# Shaping a minibinder against a YfbU family protein

Our target is a YfbU family protein from Salinivibrio.

Target sequence: MRNLYARPYQVVASGRFALMLCDIHEALNINPDQANVNAKFVRKAISSGCQWALDMEHIGQNIPSEQINSETVDFVSNVFDMYEIIEVSFDSLNPQDKQHVLDESSAISSEFEGFDGNNESDYKLVARFLVDEMDRFHRIGEKANINSHCPKVDKYKAMLDTFLPMRNEFGVGAPLSREQLIAILGSRVNP

Starting binder: MARRRRYTPEERRLYHELMRLYVDLIELWIKLEDGDLSPEERRRLKEERNETKRRFRRVKARLQ

Modelled complex:
């Protein structure tokens, strides 16, 4: 064992070794269903700075590491969970109630609006990786790739502040009510 | 947010599973409101809803 110094030296060495192992793994043409590790996924995660994805998939879980930006991942995940519930609940409304919700909330739509590619690039990267590479949040789908061209994180924080307390009040399996949708979609950053 | 402690990786996995099950239940609720369902289709969807509710409650209990 060579941990006598207990230093965080592993970042550079482990990343290079992992990429070399991915090269070897792919050259061996191992059937992905029989492989313990998906080498293409690991390579993309490391080369994109999305090492947090390895932890979410329990890849290398016995290797000590710091989360690369767990607060961002948790935030995007919470936003996507919220929007999946908003979108499916909104779809359950008749057309008059749909229009009423949009009018009263001043929202353009019930759908996820993206992240700003310039000012929220880490959030956008996480969003794309969760959907495109980890195959999660199927109802968000390609909307994860939307560039909003304006910052959205503060708006989503305000919506989450409204949404998260409501979870304790949800009936099991009942859609969000019209009034709940108006409250969430109409949330704004306080002055 | 209303609850601000950091989830462990296992708690995060359970929370996401909980939200996914909640969305599944909403979809089943919507399907069951369809007036064109046959009695057999309605019974099958109700059974699926009941099973999904049980899974939801088990996951929720592990987070509580």
């Amino acid at each position: 064992m060579r941990n006598l110094y207990a230093r965080p030296y592993q970042v550079v060495a482990s990343g290079r070794f992992a990429l070399m192992l991915c090269d070897i793994h792919e050259a061996l043409n191992i059937n992905p269903d029989q492989a313990n590790v998906n080498a293409k996924f690991v390579r993309k995660a490391i080369s994109s700075g999305c090492q947090w994805a390895l932890d979410m998939e329990h890849i290398g879980q016995n290797i000590p590491s710091e989360q690369i930006n767990s607060e961002t991942v948790d935030f995007v995940s919470n936003v996507f969970d919220m929007y999946e519930i908003i979108e499916v609940s909104f779809d359950s409304l008749n057309p008059q109630d749909k229009q009423h919700v949009l009018d009263e909330s001043s929202a353009i739509s019930s759908e996820f609006e993206g992240f700003d590619g310039n000012n929220e690039s880490d959030y956008k990267l996480v969003a794309r990786f969760l959907v495109d590479e980890m195959d999660r949040f199927h109802r968000i789908g390609e909307k994860a790739n939307i560039n909003s061209h304006c910052p959205k994180v503060d708006k989503y924080k305000a919506m989450l502040d409204t949404f998260l307390p409501m979870r304790n009040e949800f009936g099991v399996g009942a859609p969000l009510s019209r009034e709940q949708l108006i409250a969430i979609l109409g949330s704004r950053v306080n002055p | 947010m209303a609850r601000r402690r950091r989830y462990t990786p296992e708690e995060r996995r359970l929370y996401h599973e909980l939200m996914r099950l909640y969305v599944d239940l909403i979809e089943l609720w919507i399907k069951l409101e369809d007036g064109d369902l046959s009695p057999e289709e309605r019974r099958r969807l109700k059974e699926e809803r009941n099973e999904t509710k049980r899974r939801f409650r088990r996951v929720k209990a592990r987070l509580q």

Every structure and binding change you'll see comes from a computer model, not a measurement.

## 1. Tyr15 to Ile, Tyr22 to Leu, Leu25 to Phe

Let's begin on the binder's second helix. Tyr15 hydrogen-bonds to the target's Arg167. Tyr22 lies against target Ile85, Phe170 and Gly173 and hydrogen-bonds to the Ala174 backbone, while Leu25 touches that same glycine.

If we make these mutations, the binder is predicted to bind worse. The model can't place it reliably. Losing both tyrosines' hydrogen bonds may matter, but we can't separate the three changes.

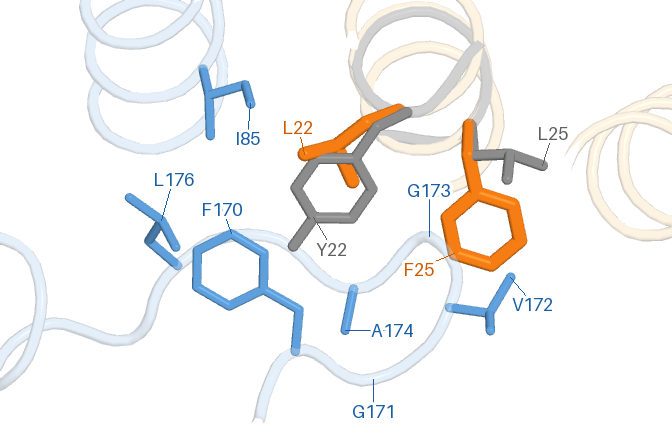
Tyr22 to Leu and Leu25 to Phe, overlaid on the parent's pose near target Ile85, Phe170 and Gly173, with old side chains gray, new ones orange and target residues blue. Dashes in these pictures mark polar contacts in a single prediction; the text goes by what most predictions agree on, which may be fewer bonds.

## 2. Met1 to Tyr

Now to the binder's tip, where Met1 has no lasting contact with the target.

The predicted affinity with tyrosine exceeds the parent's. Tyr1 nestles against target Phe75, Leu160 and Leu164, hydrogen-bonds to Asn78, and bonds through its backbone to Asp161. The ring probably anchors a loose end on a hydrophobic patch. This becomes our parent.

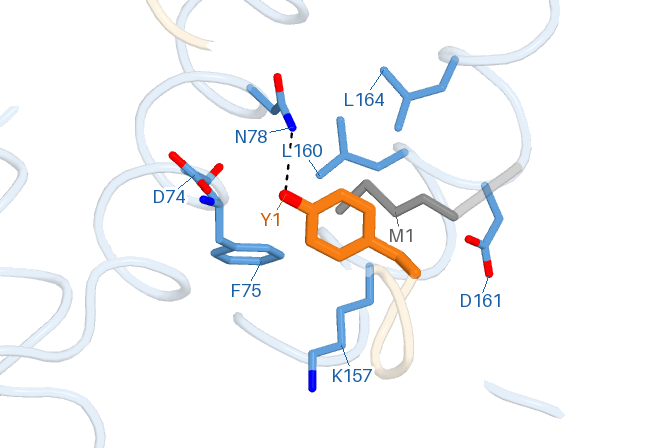
Met1 to Tyr, with target Phe75, Asn78, Leu160, Asp161 and Leu164.

## 3. His16 to Lys, Ile26 to Leu, Glu27 to Trp

In the parent, His16 hydrogen-bonds to target Asp81 and touches Phe137. Ile26 rests on target Val88 and Pro175, and Glu27 forms a salt bridge with target Arg139.

In terms of predicted binding, this is a large step backward. No dependable arrangement emerges. Disturbing two polar pairings while reshaping a hydrophobic contact may be too much.

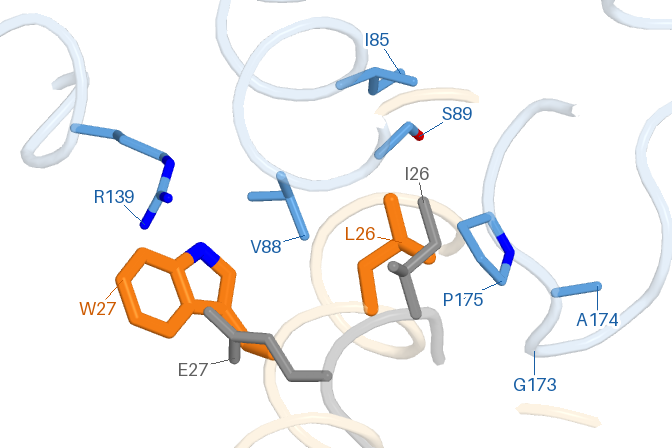
Ile26 to Leu and Glu27 to Trp, with target Val88, Arg139 and Pro175.

## 4. Arg4 to Trp

Arg4, on the binder's first helix, only grazes target Glu71. What would you expect from tryptophan?

This variant is expected to show far weaker binding than the parent. Its position on the target is uncertain, so the contacts can't tell us why.

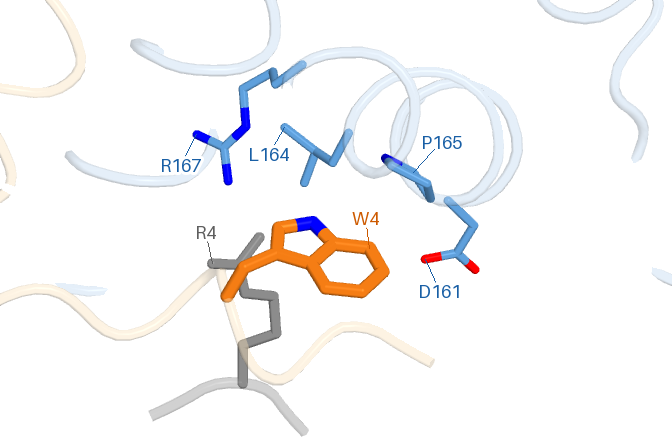
Arg4 to Trp, overlaid on the parent's pose near target Asp161, Leu164 and Arg167.

## 5. Leu18 to Glu

Back on the binder's second helix, Leu18 makes no consistent target contact.

The glutamate variant shows improved binding in the model and becomes the parent. Glu18 just brushes target Arg167, so the benefit may come from placing a negative charge near a positive one. Elsewhere, binder Arg4 gains packing against target Leu164, and binder Tyr7 against target Asn78.

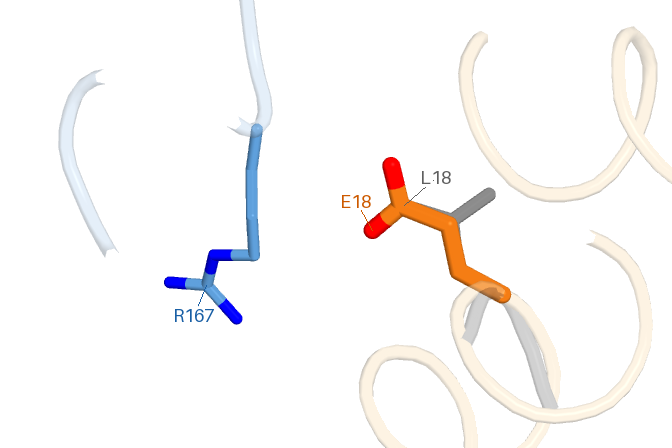
Leu18 to Glu, with target Arg167.

## 6. Tyr7 to Arg

Tyr7 sits in a binder loop and leans on target Asp74 and Asn78, hydrogen-bonding to the first through its backbone and to the second through its side chain.

With arginine, the modelled bond with the target is much weaker than in the parent. Those contacts vanish, and the new side chain lies near target Arg167. Lost packing and charge repulsion could both contribute.

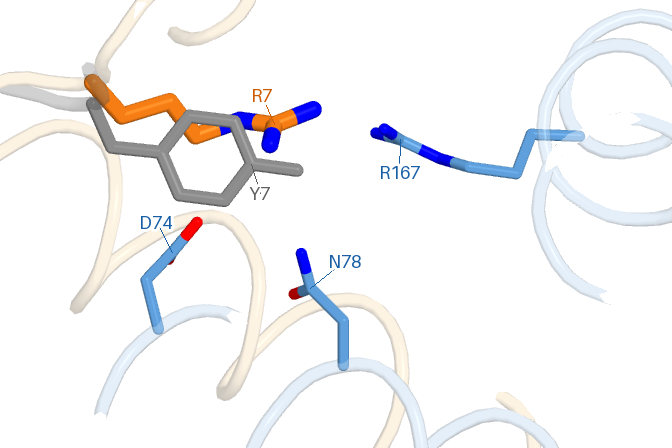
Tyr7 to Arg, with target Asp74, Asn78 and Arg167.

## 7. Tyr22 to Phe

Here we remove just a hydroxyl, the one linking binder Tyr22 to the backbone of target Ala174.

If we do, the binder is predicted to bind about equally well, and we keep the parent. Phe22 still meets target Ile85, Phe170 and Gly173, which suggests that the hydrogen bond is dispensable while the ring remains.

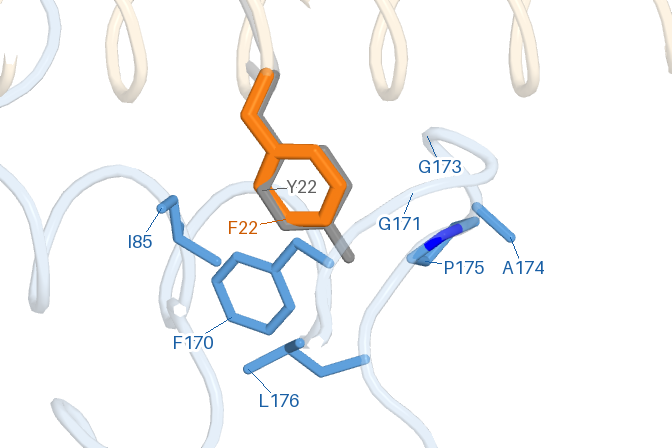
Tyr22 to Phe, with target Ile85, Phe170, Gly173 and Ala174.

## 8. Glu27 to Gln

Binder Glu27 pairs with target Arg139. Glutamine has a similar size but no charge.

The computed affinity roughly equals the parent's, so glutamate stays. Gln27 gives up the salt bridge and touches target Val88. Either the bridge contributes little, or the new contact makes up for it.

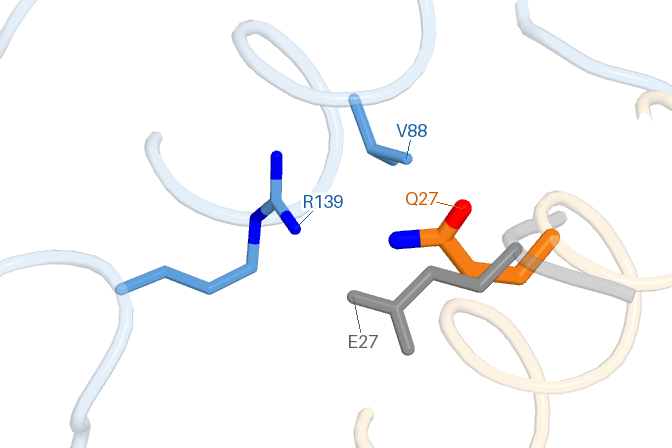
Glu27 to Gln, with target Val88 and Arg139.

## 9. Tyr7 to Ala, His16 to Arg, Leu25 to His

Recall these binder residues: Tyr7 holds target Asp74 and Asn78, His16 meets target Asp81 and Phe137, and Leu25 covers target Gly173.

For predicted binding, the combination is a major setback. The model finds no convincing placement. Removing a ring and altering two other contacts may loosen several parts of the interface together, though no single mutation can be blamed.

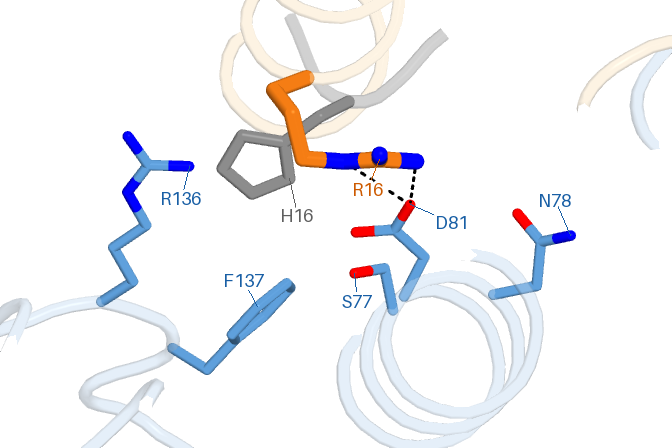
His16 to Arg, with target Ser77, Asp81, Arg136 and Phe137.

## 10. Arg4 to Trp, Arg12 to Lys, Tyr22 to Phe

Binder Arg4 now touches target Leu164, close to the positive Arg167. Arg12 forms a salt bridge with target Asp74, and Tyr22 has its familiar packing and hydrogen bond.

This variant is expected to bind more strongly than the parent, and we carry all three mutations forward. Trp4 spreads across target Asp74, Asn78 and Leu164. Lys12 keeps the salt bridge, Phe22 keeps the ring contacts, and binder Arg5 gains a bridge to target Glu71.

It's tempting to credit tryptophan, but remember that alone it fares badly in design 4. Its effect seems to depend on context, perhaps Lys12, Phe22 or the Glu18 we've since acquired.

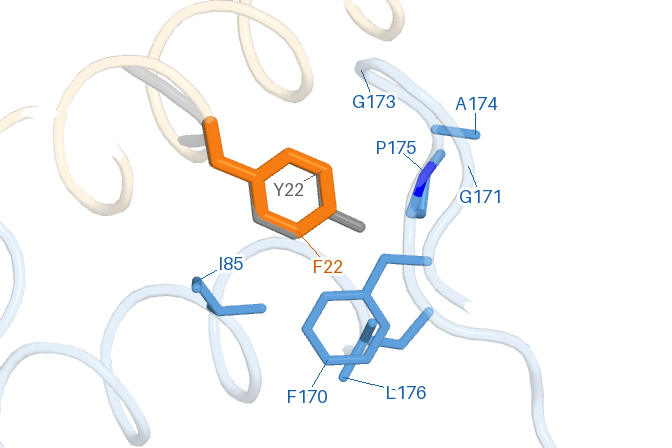
Tyr22 to Phe, with target Ile85, Phe170 and Gly173.

## 11. Leu25 to Tyr, Ile26 to Phe, Lys53 to Trp

These three binder positions face a target loop. Leu25 touches its Gly173 and Lys53 its Val172, while Ile26 meets its Ala174 and Pro175, along with target Val88.

The variant shows sharply reduced binding in the model. Phe26 and Trp53 both reach target Gly173, but Tyr25 hardly does, and binder Phe22 loses it. Farther off, binder Trp4 leaves target Leu164. Three added rings may crowd the loop and shift the binder.

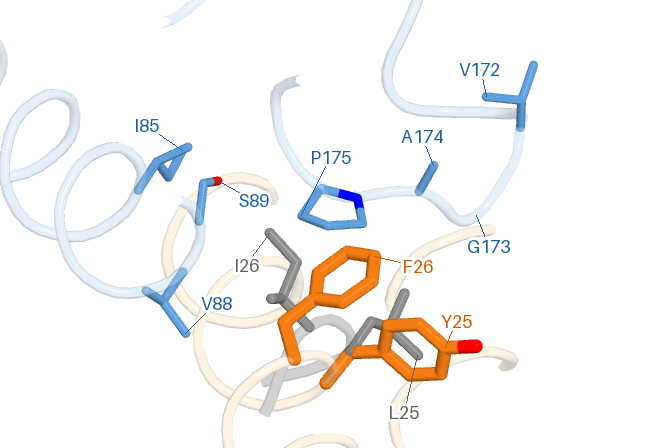
Ile26 to Phe and Leu25 to Tyr, with target Val88, Gly173, Ala174 and Pro175.

## 12. Tyr1 to Glu, Met19 to Thr, Ile26 to Val

Binder Tyr1 occupies the patch around target Phe75. Met19 lies against target Asp81, Phe163 and Arg167, and Ile26 against target Val88, Ala174 and Pro175.

In this variant, the predicted hold on the target is far weaker than the parent's. Glu1 finds no stable partner and Val26 loses target Ala174, although Thr19 gains hydrogen bonds to target Asp81 and Arg167. Given design 2, losing the tyrosine anchor is probably part of the cost.

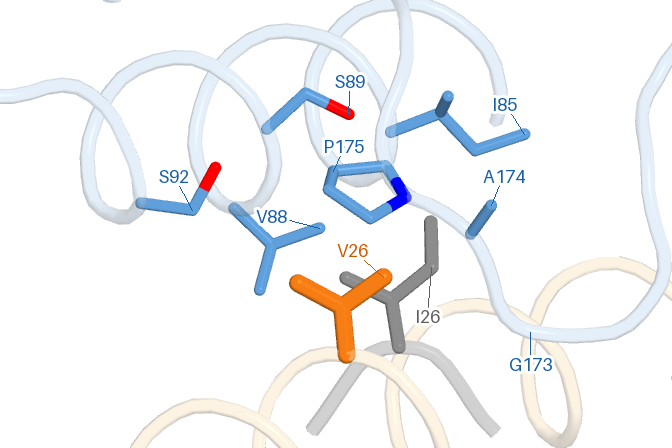
Ile26 to Val, with target Val88, Ala174 and Pro175.

## 13. Trp4 to Lys, Tyr15 to Lys, Val23 to Tyr

On the binder, Trp4 covers target Asp74, Asn78 and Leu164, Tyr15 rests on target Leu164 and Arg167, and Val23 sits against target Glu84 and Ile85.

If we make these mutations, the binder is predicted to bind much worse, with no trustworthy position to inspect. Plausibly, the lysines trade ring packing for positive charge near target Arg167, while tyrosine is too large for valine's place.

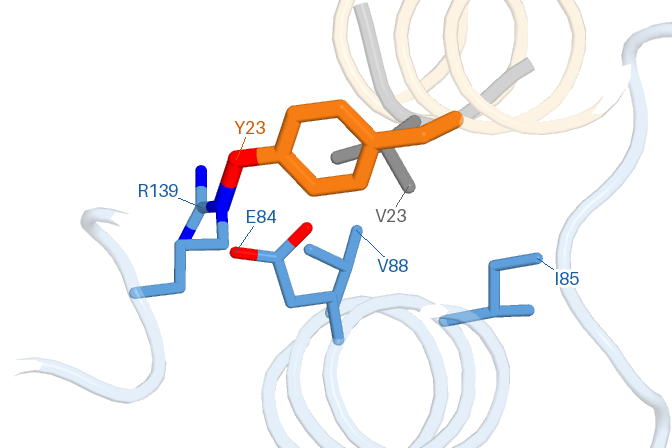
Val23 to Tyr, with target Glu84, Ile85, Val88 and Arg139.

## 14. Arg5 to Glu

This mutation reverses the charge on binder Arg5, the salt-bridge partner of target Glu71.

The predicted affinity trails the parent's. Glu5 makes no lasting contact, and binder Tyr1 loses target Phe75 and Asn78. Turning attraction into repulsion probably unsettles the neighboring anchor too.

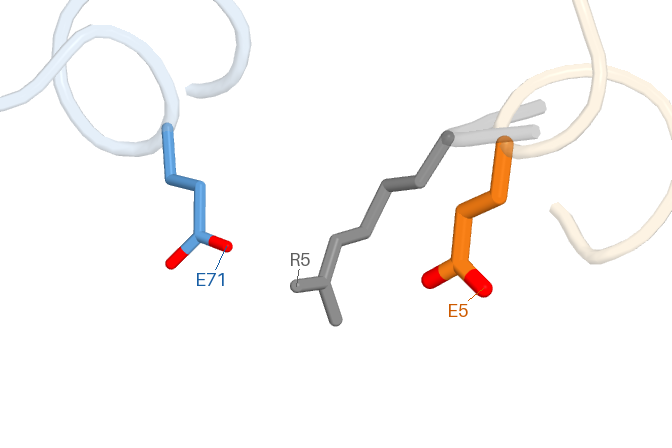
Arg5 to Glu, with target Glu71.

## 15. Trp29 to Glu, Ile30 to Met, Phe56 to Tyr

In the parent, Trp29 touches target Pro175, Ile30 touches target Ser92, and Phe56, on the third helix, touches target Val172.

In terms of predicted binding, this is an improvement, and we keep all three. Met30 reaches target Asp91 as well as Ser92, Tyr56 retains target Val172, and Glu29 merely skims target Gly173. Binder Val23 and Glu27 also pick up target Val88. The second helix may sit more snugly, but we can't say which mutation is responsible.

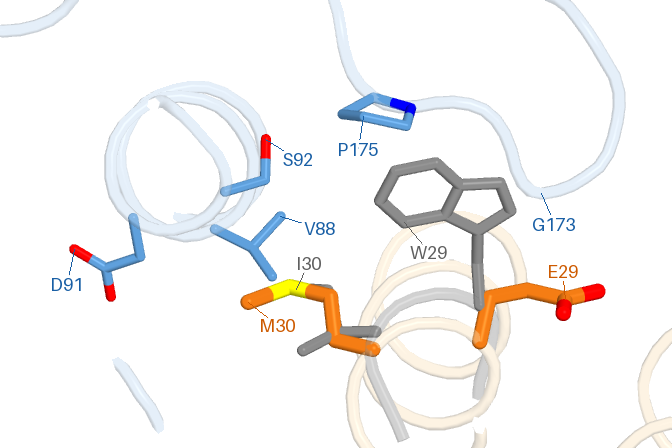
Ile30 to Met and Trp29 to Glu, with target Asp91, Ser92, Gly173 and Pro175.

## What this target wants

Design 15 is our best, with far better predicted binding than the start. It carries Tyr1, Trp4, Lys12, Glu18, Phe22, Glu29, Met30 and Tyr56.

Final binder: YARWRRYTPEEKRLYHEEMRLFVDLIELEMKLEDGDLSPEERRRLKEERNETKRRYRRVKARLQ

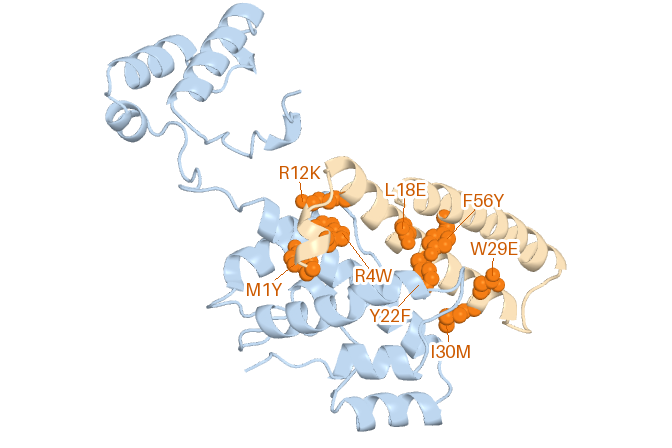
The final complex, with the target pale blue, the binder pale orange and side chains that differ from the start as orange spheres.

So what should you take home? The predictions favor tyrosine at binder position 1, on the target's Phe75, Leu160 and Leu164 patch, and tryptophan at 4 only in suitable company. They favor positive residues at 5 and 12, facing target Glu71 and Asp74, and a negative one at 18, near target Arg167.

Along the binder's second helix, the favored designs keep Tyr15, His16, Met19, Val23, Leu25 and Ile26, though we only see these changed in groups. Position 22 accepts tyrosine or phenylalanine, and 27 accepts glutamate or glutamine. Methionine at 30 is favored as part of a set with Glu29 and Tyr56.

The predictions discourage replacing binder Tyr7 with a positive charge near target Arg167, placing a negative one opposite target Glu71, or adding several bulky rings against the target loop around Gly173.